# Changing an antibody Fv against a thioredoxin family protein

The target is a thioredoxin family protein from a Flavobacteriales bacterium, whose residues carry no prefix: MFTKKNYISLFIIFLLSYNSYSQKEGWLTGFPDVFEKSIKENKPIMANFTGSDWCGWCIRLDKAVFQTEEFKKWAKENVILLELDFPRRKKLEPNLEATNNELQNIFQVRGFPTVWIFSVTKTEDDKFSINANLSNPFQKMGYMGSAKDFISKADYIIEKMNEIY

The starting Fv, with heavy (H:) and light (L:) chains each numbered sequentially, is: VH: EVQLVESGGGLVKPGGSLKLSCAASGFTTSTYYLSWVRQSPEKRLEWVAEVDPDGDNKYYPDTLTGRFTISRDNAKNTLYLEMTSLRSEDTAMYYCASRDGSIEYWGQGTLVTVSA VL: DIVMTQSPSSLAVSVGEKVTMSCRSSQSLYYTRSKLDRLAWFQQKPGQSPKMLIYWASNRYSGVPDRFTGSGSGTDFTLTISSVQAEDLAVYYCKQDLDLPTFGGGTKLEIK

All structures and binding effects described here are predicted by computation, and none has been measured.

1. Imagine a binder that differs from the starting design, our first parent, only by H:T31->R and H:D100->G. How would its affinity compare? It is predicted to be lower. In the parent, H:T31 only grazes the target's R88 and R110, while H:D100 in CDR-H3 forms a salt bridge with R88. The variant cannot be placed reliably on the target. Removing a negative charge and adding a positive one near these arginines is plausibly unfavorable, but the two effects cannot be separated. Neither change is kept.

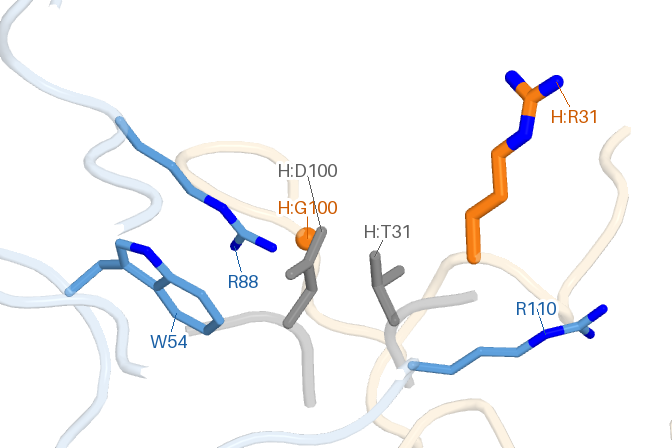
H:D100->G and H:T31->R are shown with old side chains in gray, new ones in orange, and target residues W54, R88 and R110 in blue. Throughout, dashed lines are the polar contacts of just the one model drawn; only those that persist from model to model count as bonds in the text.

2. Would H:P53->F with L:D99->Q tighten or loosen the grip on the target? Likely neither, according to the prediction. H:F53 rests against R110 and G111 as the proline does, and L:Q99 keeps the hydrogen bond to R60, which comes from the binder's backbone and so can survive a side-chain swap. The salt bridge from H:D54 to R110 and the packing of L:R33 against S52 disappear at no evident net cost. The parent stays.

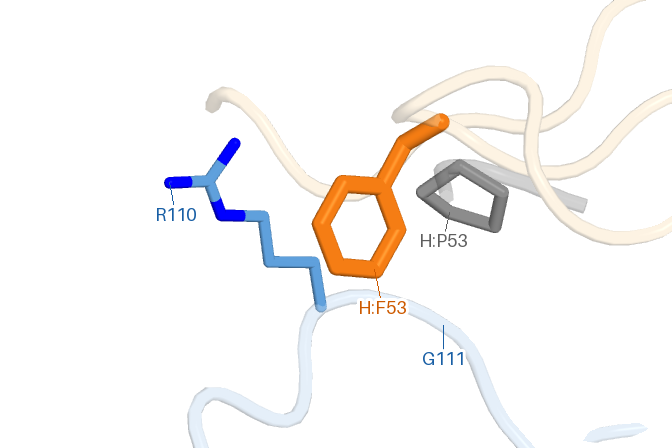
H:P53->F is shown beside target residues R110 and G111.

3. Hypothetically, would H:D100->E with L:L98->K make this Fv worse or better at binding? Far worse, by the prediction, and the parent stays. No dependable pose emerges, so only the old contacts offer clues. Glutamate keeps the charge that H:D100 offers R88, but its extra length may spoil the geometry. L:L98 lies at the edge of I59, R60 and K63, where a lysine would face like charges. Either change could be responsible.

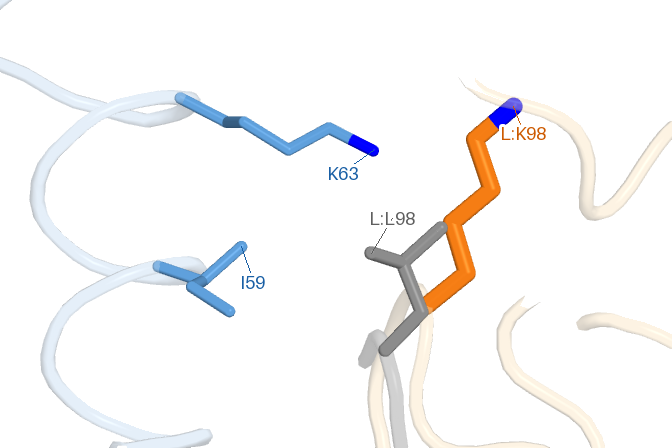
L:L98->K is shown near target residues I59 and K63, with the variant laid onto the parent's pose.

4. Is the variant with L:R38->K and L:L100->F better, worse or the same as the parent for binding? It is predicted to be worse and is dropped. In the parent, L:R38 donates a hydrogen bond to the backbone of W54 and lies against I59, while L:L100 packs against W57. The new contacts are uncertain because the variant has no convincing placement. Lysine may not reproduce arginine's reach and flat hydrogen-bonding group, and phenylalanine may crowd W57.

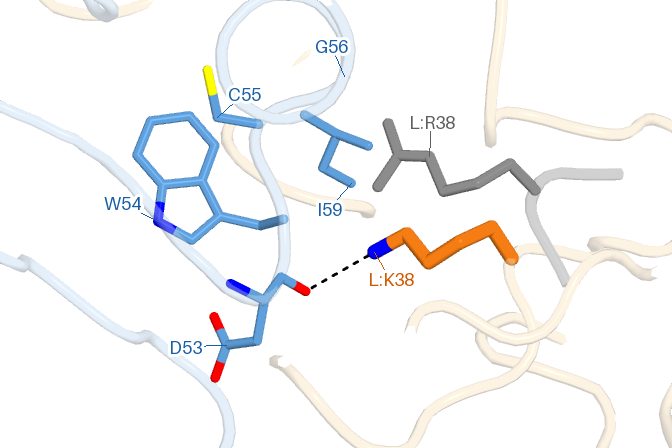
L:R38->K is shown with target residues D53, W54, C55, G56 and I59.

5. Suppose the only difference from the parent is L:D99->L. How would the affinity compare? It is predicted to be higher, and this variant becomes the parent. The backbone hydrogen bond from this CDR-L3 position to R60 remains, and leucine adds packing against K63. Lysine has a long hydrocarbon stem, so a nonpolar neighbor can suit it, which may explain the gain. Elsewhere, H:D54 settles against R110, and L:R33 comes near the like charge of K90.

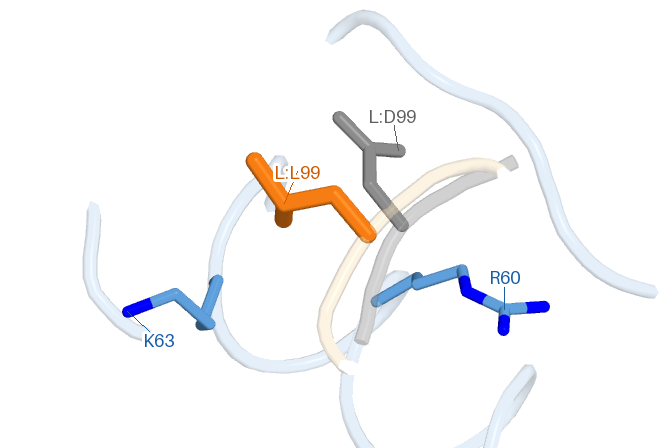
L:D99->L is shown beside target residues R60 and K63.

6. Would H:Y33->G together with H:P53->A tighten the grip or loosen it? The prediction is that it loosens greatly, so the parent stays. H:Y33 in CDR-H1 both packs against W57 and hydrogen-bonds to the backbone of F112, while H:P53 sits against G111. The variant yields no trustworthy pose. Glycine has neither the ring nor the hydroxyl of tyrosine, making it the likelier culprit, though this step does not test it alone.

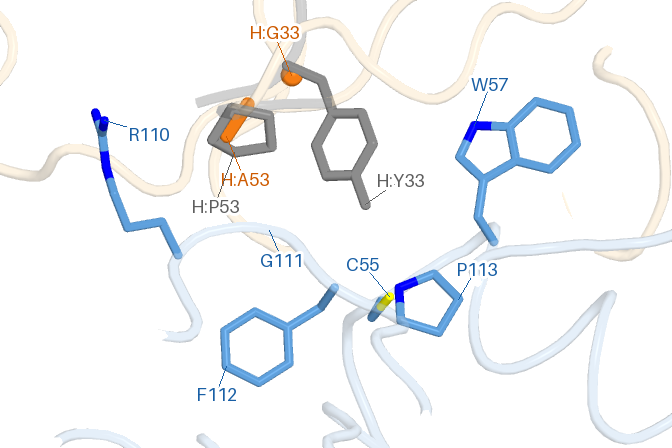
H:Y33->G and H:P53->A are shown with target residues including W57, R110, G111 and F112.

7. Would H:P53->Q on its own make binding worse or better? Worse, as computed, and the parent is retained. The proline in CDR-H2 packs against G111, whereas the glutamine only skims R110, G111 and F112. In this parent's loop, the change appears to trade a rigid, seated residue for a flexible one that finds no firm partner.

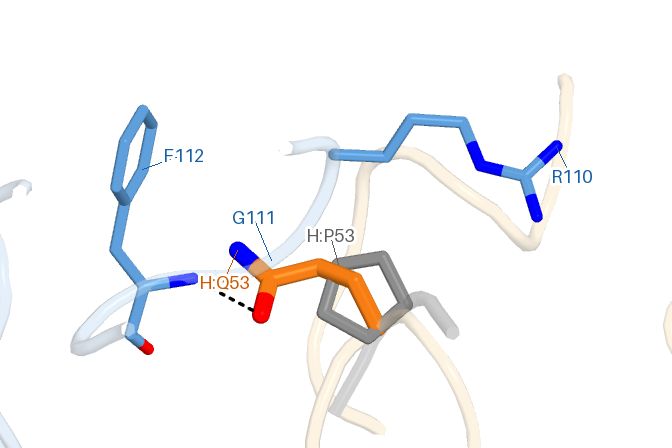
H:P53->Q is shown near target residues R110, G111 and F112.

8. Can you tell whether the variant with L:L36->G and L:L98->F binds better than the parent, worse or the same? Worse is the prediction, so neither change is kept. L:F98 packs against I59 and K63, where leucine only brushes I59 and R60. Glycine, however, gives up the packing of L:L36 against R89 and makes no lasting contact. That loss, or a more flexible CDR-L1, may outweigh the new packing, but the phenylalanine's own effect is unknown.

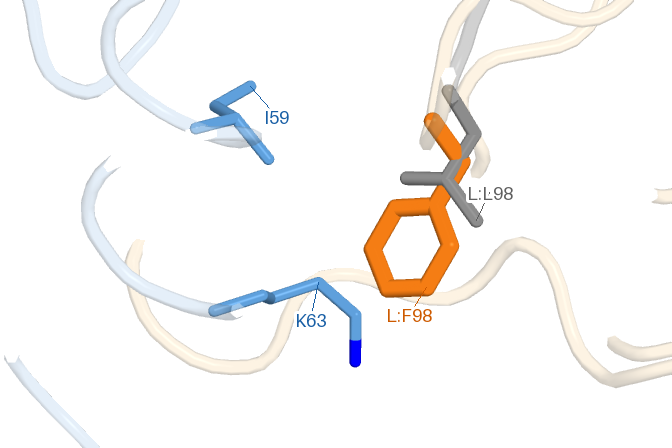
L:L98->F is shown beside target residues I59 and K63.

9. Picture the parent with just H:D52->Q and H:R99->H. How would its affinity compare? It is predicted to be far higher, and both changes pass into the new parent. H:D52 has no stable contact, but the longer glutamine reaches the backbone of F112 with a hydrogen bond. H:R99 sits close to the positive R60, whereas the mostly neutral histidine stays clear of the target. A new bond and relief from repulsion could both contribute. Meanwhile H:Y33 gains packing against W54, H:D100 exchanges its salt bridge with R88 for a backbone hydrogen bond, and H:D54 loses its salt bridge with R110.

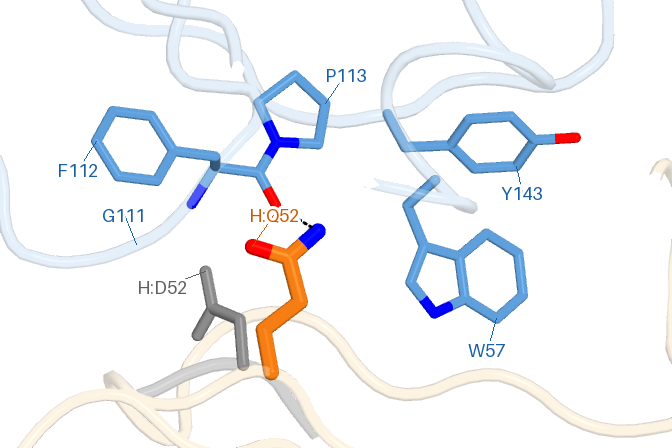
H:D52->Q is shown with target residues W57, G111, F112, P113 and Y143.

10. Would H:G101->M tighten or loosen the hold on the target? It is predicted to loosen it sharply, so glycine stays. H:G101 in CDR-H3 makes only glancing contact with W54 and R88. Methionine packs against R88, but H:Y33 loses its packing against W54 and L:R33 loses a salt bridge with D85. The likely lesson is that there is little spare room here, so a large side chain makes its own contact by displacing others.

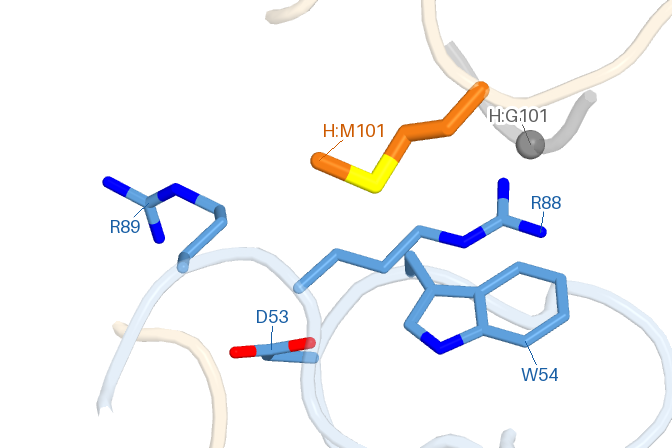
H:G101->M is shown among target residues D53, W54, R88 and R89.

11. Hypothetically, would H:D56->G with L:P101->L leave the Fv worse or better at binding? Much worse, the prediction says, and both are discarded. In this parent, H:D56 only brushes K140 and L:P101 only brushes R60. Such faint contacts do not explain so large a loss, and the variant has no reliable pose to inspect. Adding a glycine to CDR-H2 or removing a proline from CDR-L3 may disturb the shape of a binding loop.

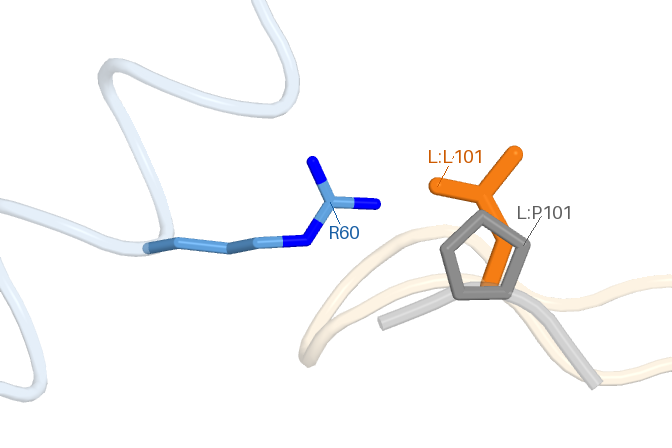
L:P101->L is shown near target residue R60.

12. Is the variant carrying H:T31->R and H:P53->Q better, worse or the same for binding? It is predicted to be better, and it becomes the parent. H:R31 has no steady partner, where threonine grazes R110. H:Q53 replaces a proline now only loosely touching R110 and G111, and it packs against G111 and takes over the hydrogen bond to the F112 backbone from H:Q52. H:D100 also regains its salt bridge with R88. The same glutamine is unfavorable in step 7, so its value seems to depend on its surroundings, perhaps the changes from step 9 or the accompanying arginine. That arginine also appears in step 1, but there H:D100 is removed with it.

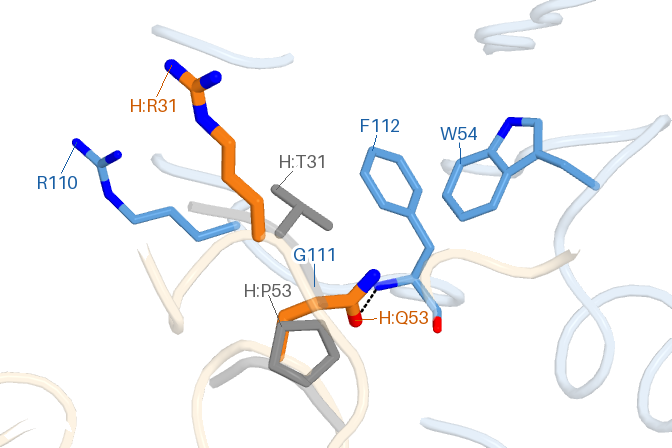
H:P53->Q and H:T31->R are shown with target residues W54, R110, G111 and F112.

13. Imagine a version that differs from the parent only by H:Y33->P and H:G101->Q. Where would its affinity fall? Far below the parent's, by the prediction, so it is dropped. Proline loses the tyrosine's packing against W54 and W57 and its hydrogen bond to the F112 backbone. CDR-H2 also lets go: H:Q52 loses its hold on F112 and P113, and H:Q53 its bond to F112. H:Q101 does pack against W54, which glycine barely reaches, but step 10 suggests that bulk here may itself be harmful.

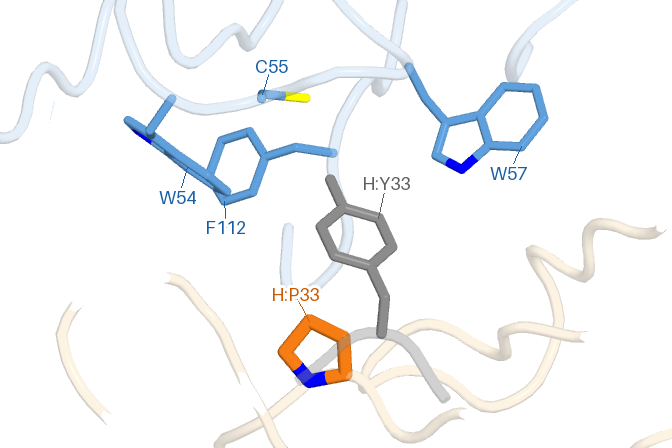
H:Y33->P is shown with target residues W54, C55, W57 and F112.

14. Would H:E104->D with L:Y31->D tighten or loosen the grip? The modelled grip is far looser, and the parent stays. Neither H:E104 nor its replacement holds on to the target. L:Y31 packs against I59 and hydrogen-bonds to D62, while aspartate keeps contact with I59 and forms a salt bridge with K63 instead. Around W54, packing from H:Y33 and L:W56 and the hydrogen bond from L:R38 all vanish. The light-chain change is the likelier cause, perhaps because a short acid beside D62 shifts how the Fv sits.

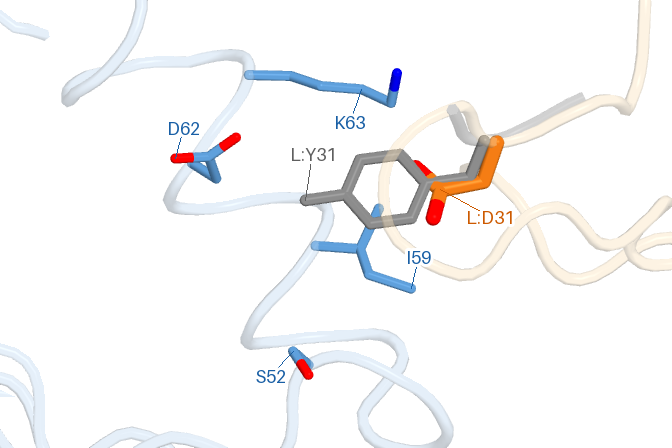
L:Y31->D is shown with target residues S52, I59, D62 and K63.

15. Would L:R38->Y with L:L99->D make binding worse or better? Worse, as predicted, and neither is kept. L:Y38 still lies against I59, but it hydrogen-bonds to the backbone of D53 rather than W54. L:D99 keeps its backbone bond to R60, and L:D97 gains a salt bridge with that arginine. However, H:Y33 no longer packs against W54, nor L:L98 against K63. Undoing step 5 and weakening the hold on W54 may both contribute.

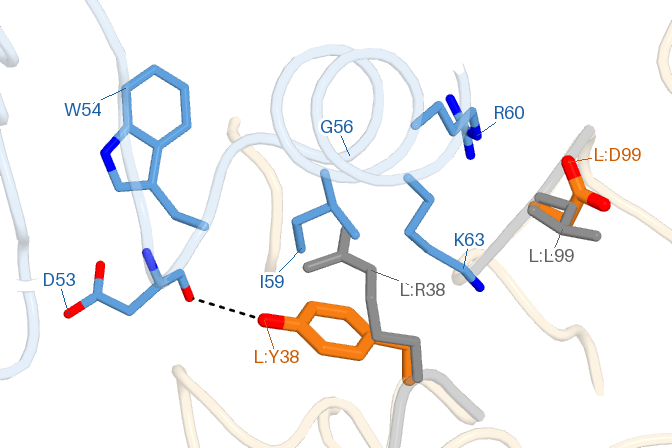
L:R38->Y and L:L99->D are shown with target residues including D53, W54, I59, R60 and K63.

The best design is the parent formed in step 12, which is predicted to bind far better than the start. It carries H:T31->R, H:D52->Q, H:P53->Q, H:R99->H and L:D99->L, and its interface is modelled with confidence.

Its sequence is: VH: EVQLVESGGGLVKPGGSLKLSCAASGFTTSRYYLSWVRQSPEKRLEWVAEVQQDGDNKYYPDTLTGRFTISRDNAKNTLYLEMTSLRSEDTAMYYCASHDGSIEYWGQGTLVTVSA VL: DIVMTQSPSSLAVSVGEKVTMSCRSSQSLYYTRSKLDRLAWFQQKPGQSPKMLIYWASNRYSGVPDRFTGSGSGTDFTLTISSVQAEDLAVYYCKQDLLLPTFGGGTKLEIK

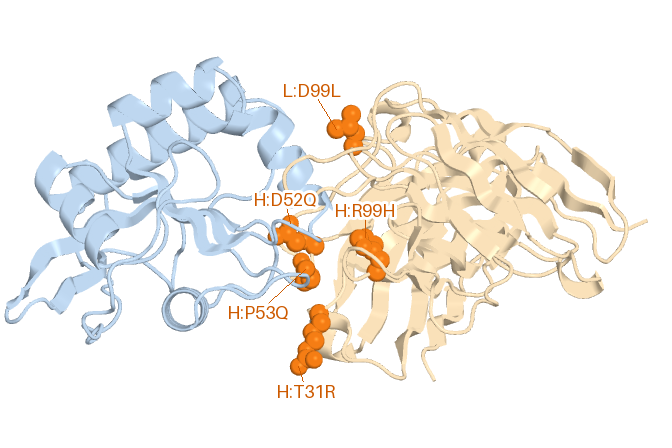
The whole final complex is shown with the target in pale blue, the binder in pale orange, and side chains that differ from the start as orange spheres.

What does this target want from a binder? The predictions favor aromatic and nonpolar side chains around its W54 and W57. H:Y33 touches both and bonds to the F112 backbone. H:W47, H:Y59 and L:L100 surround W57, with H:E50 supplying a hydrogen bond, while L:W56 packs against W54 and L:R38 bonds to its backbone. Along G111 to P113, the favored design uses the long, neutral amides of H:Q52 and H:Q53 together to reach the target's backbone.

Along the helix bearing I59 to K63, the predictions favor tyrosine at L:31, leucines at L:98 and L:99, backbone hydrogen bonds to R60, and a mostly neutral residue at H:99. Around the rim, the favored design pairs H:D100 with R88, H:D56 with K140, and L:R33 with E83 and D85, and rests L:L36 against R89.

The predictions argue against bulk at H:G101. Less directly, since these changes come in pairs, they also argue against positive charge near R60, replacing H:Y33, L:Y31 or L:R38, and disturbing residues that may shape the loops. A new contact or salt bridge is not favored when it comes at the expense of the packing around W54.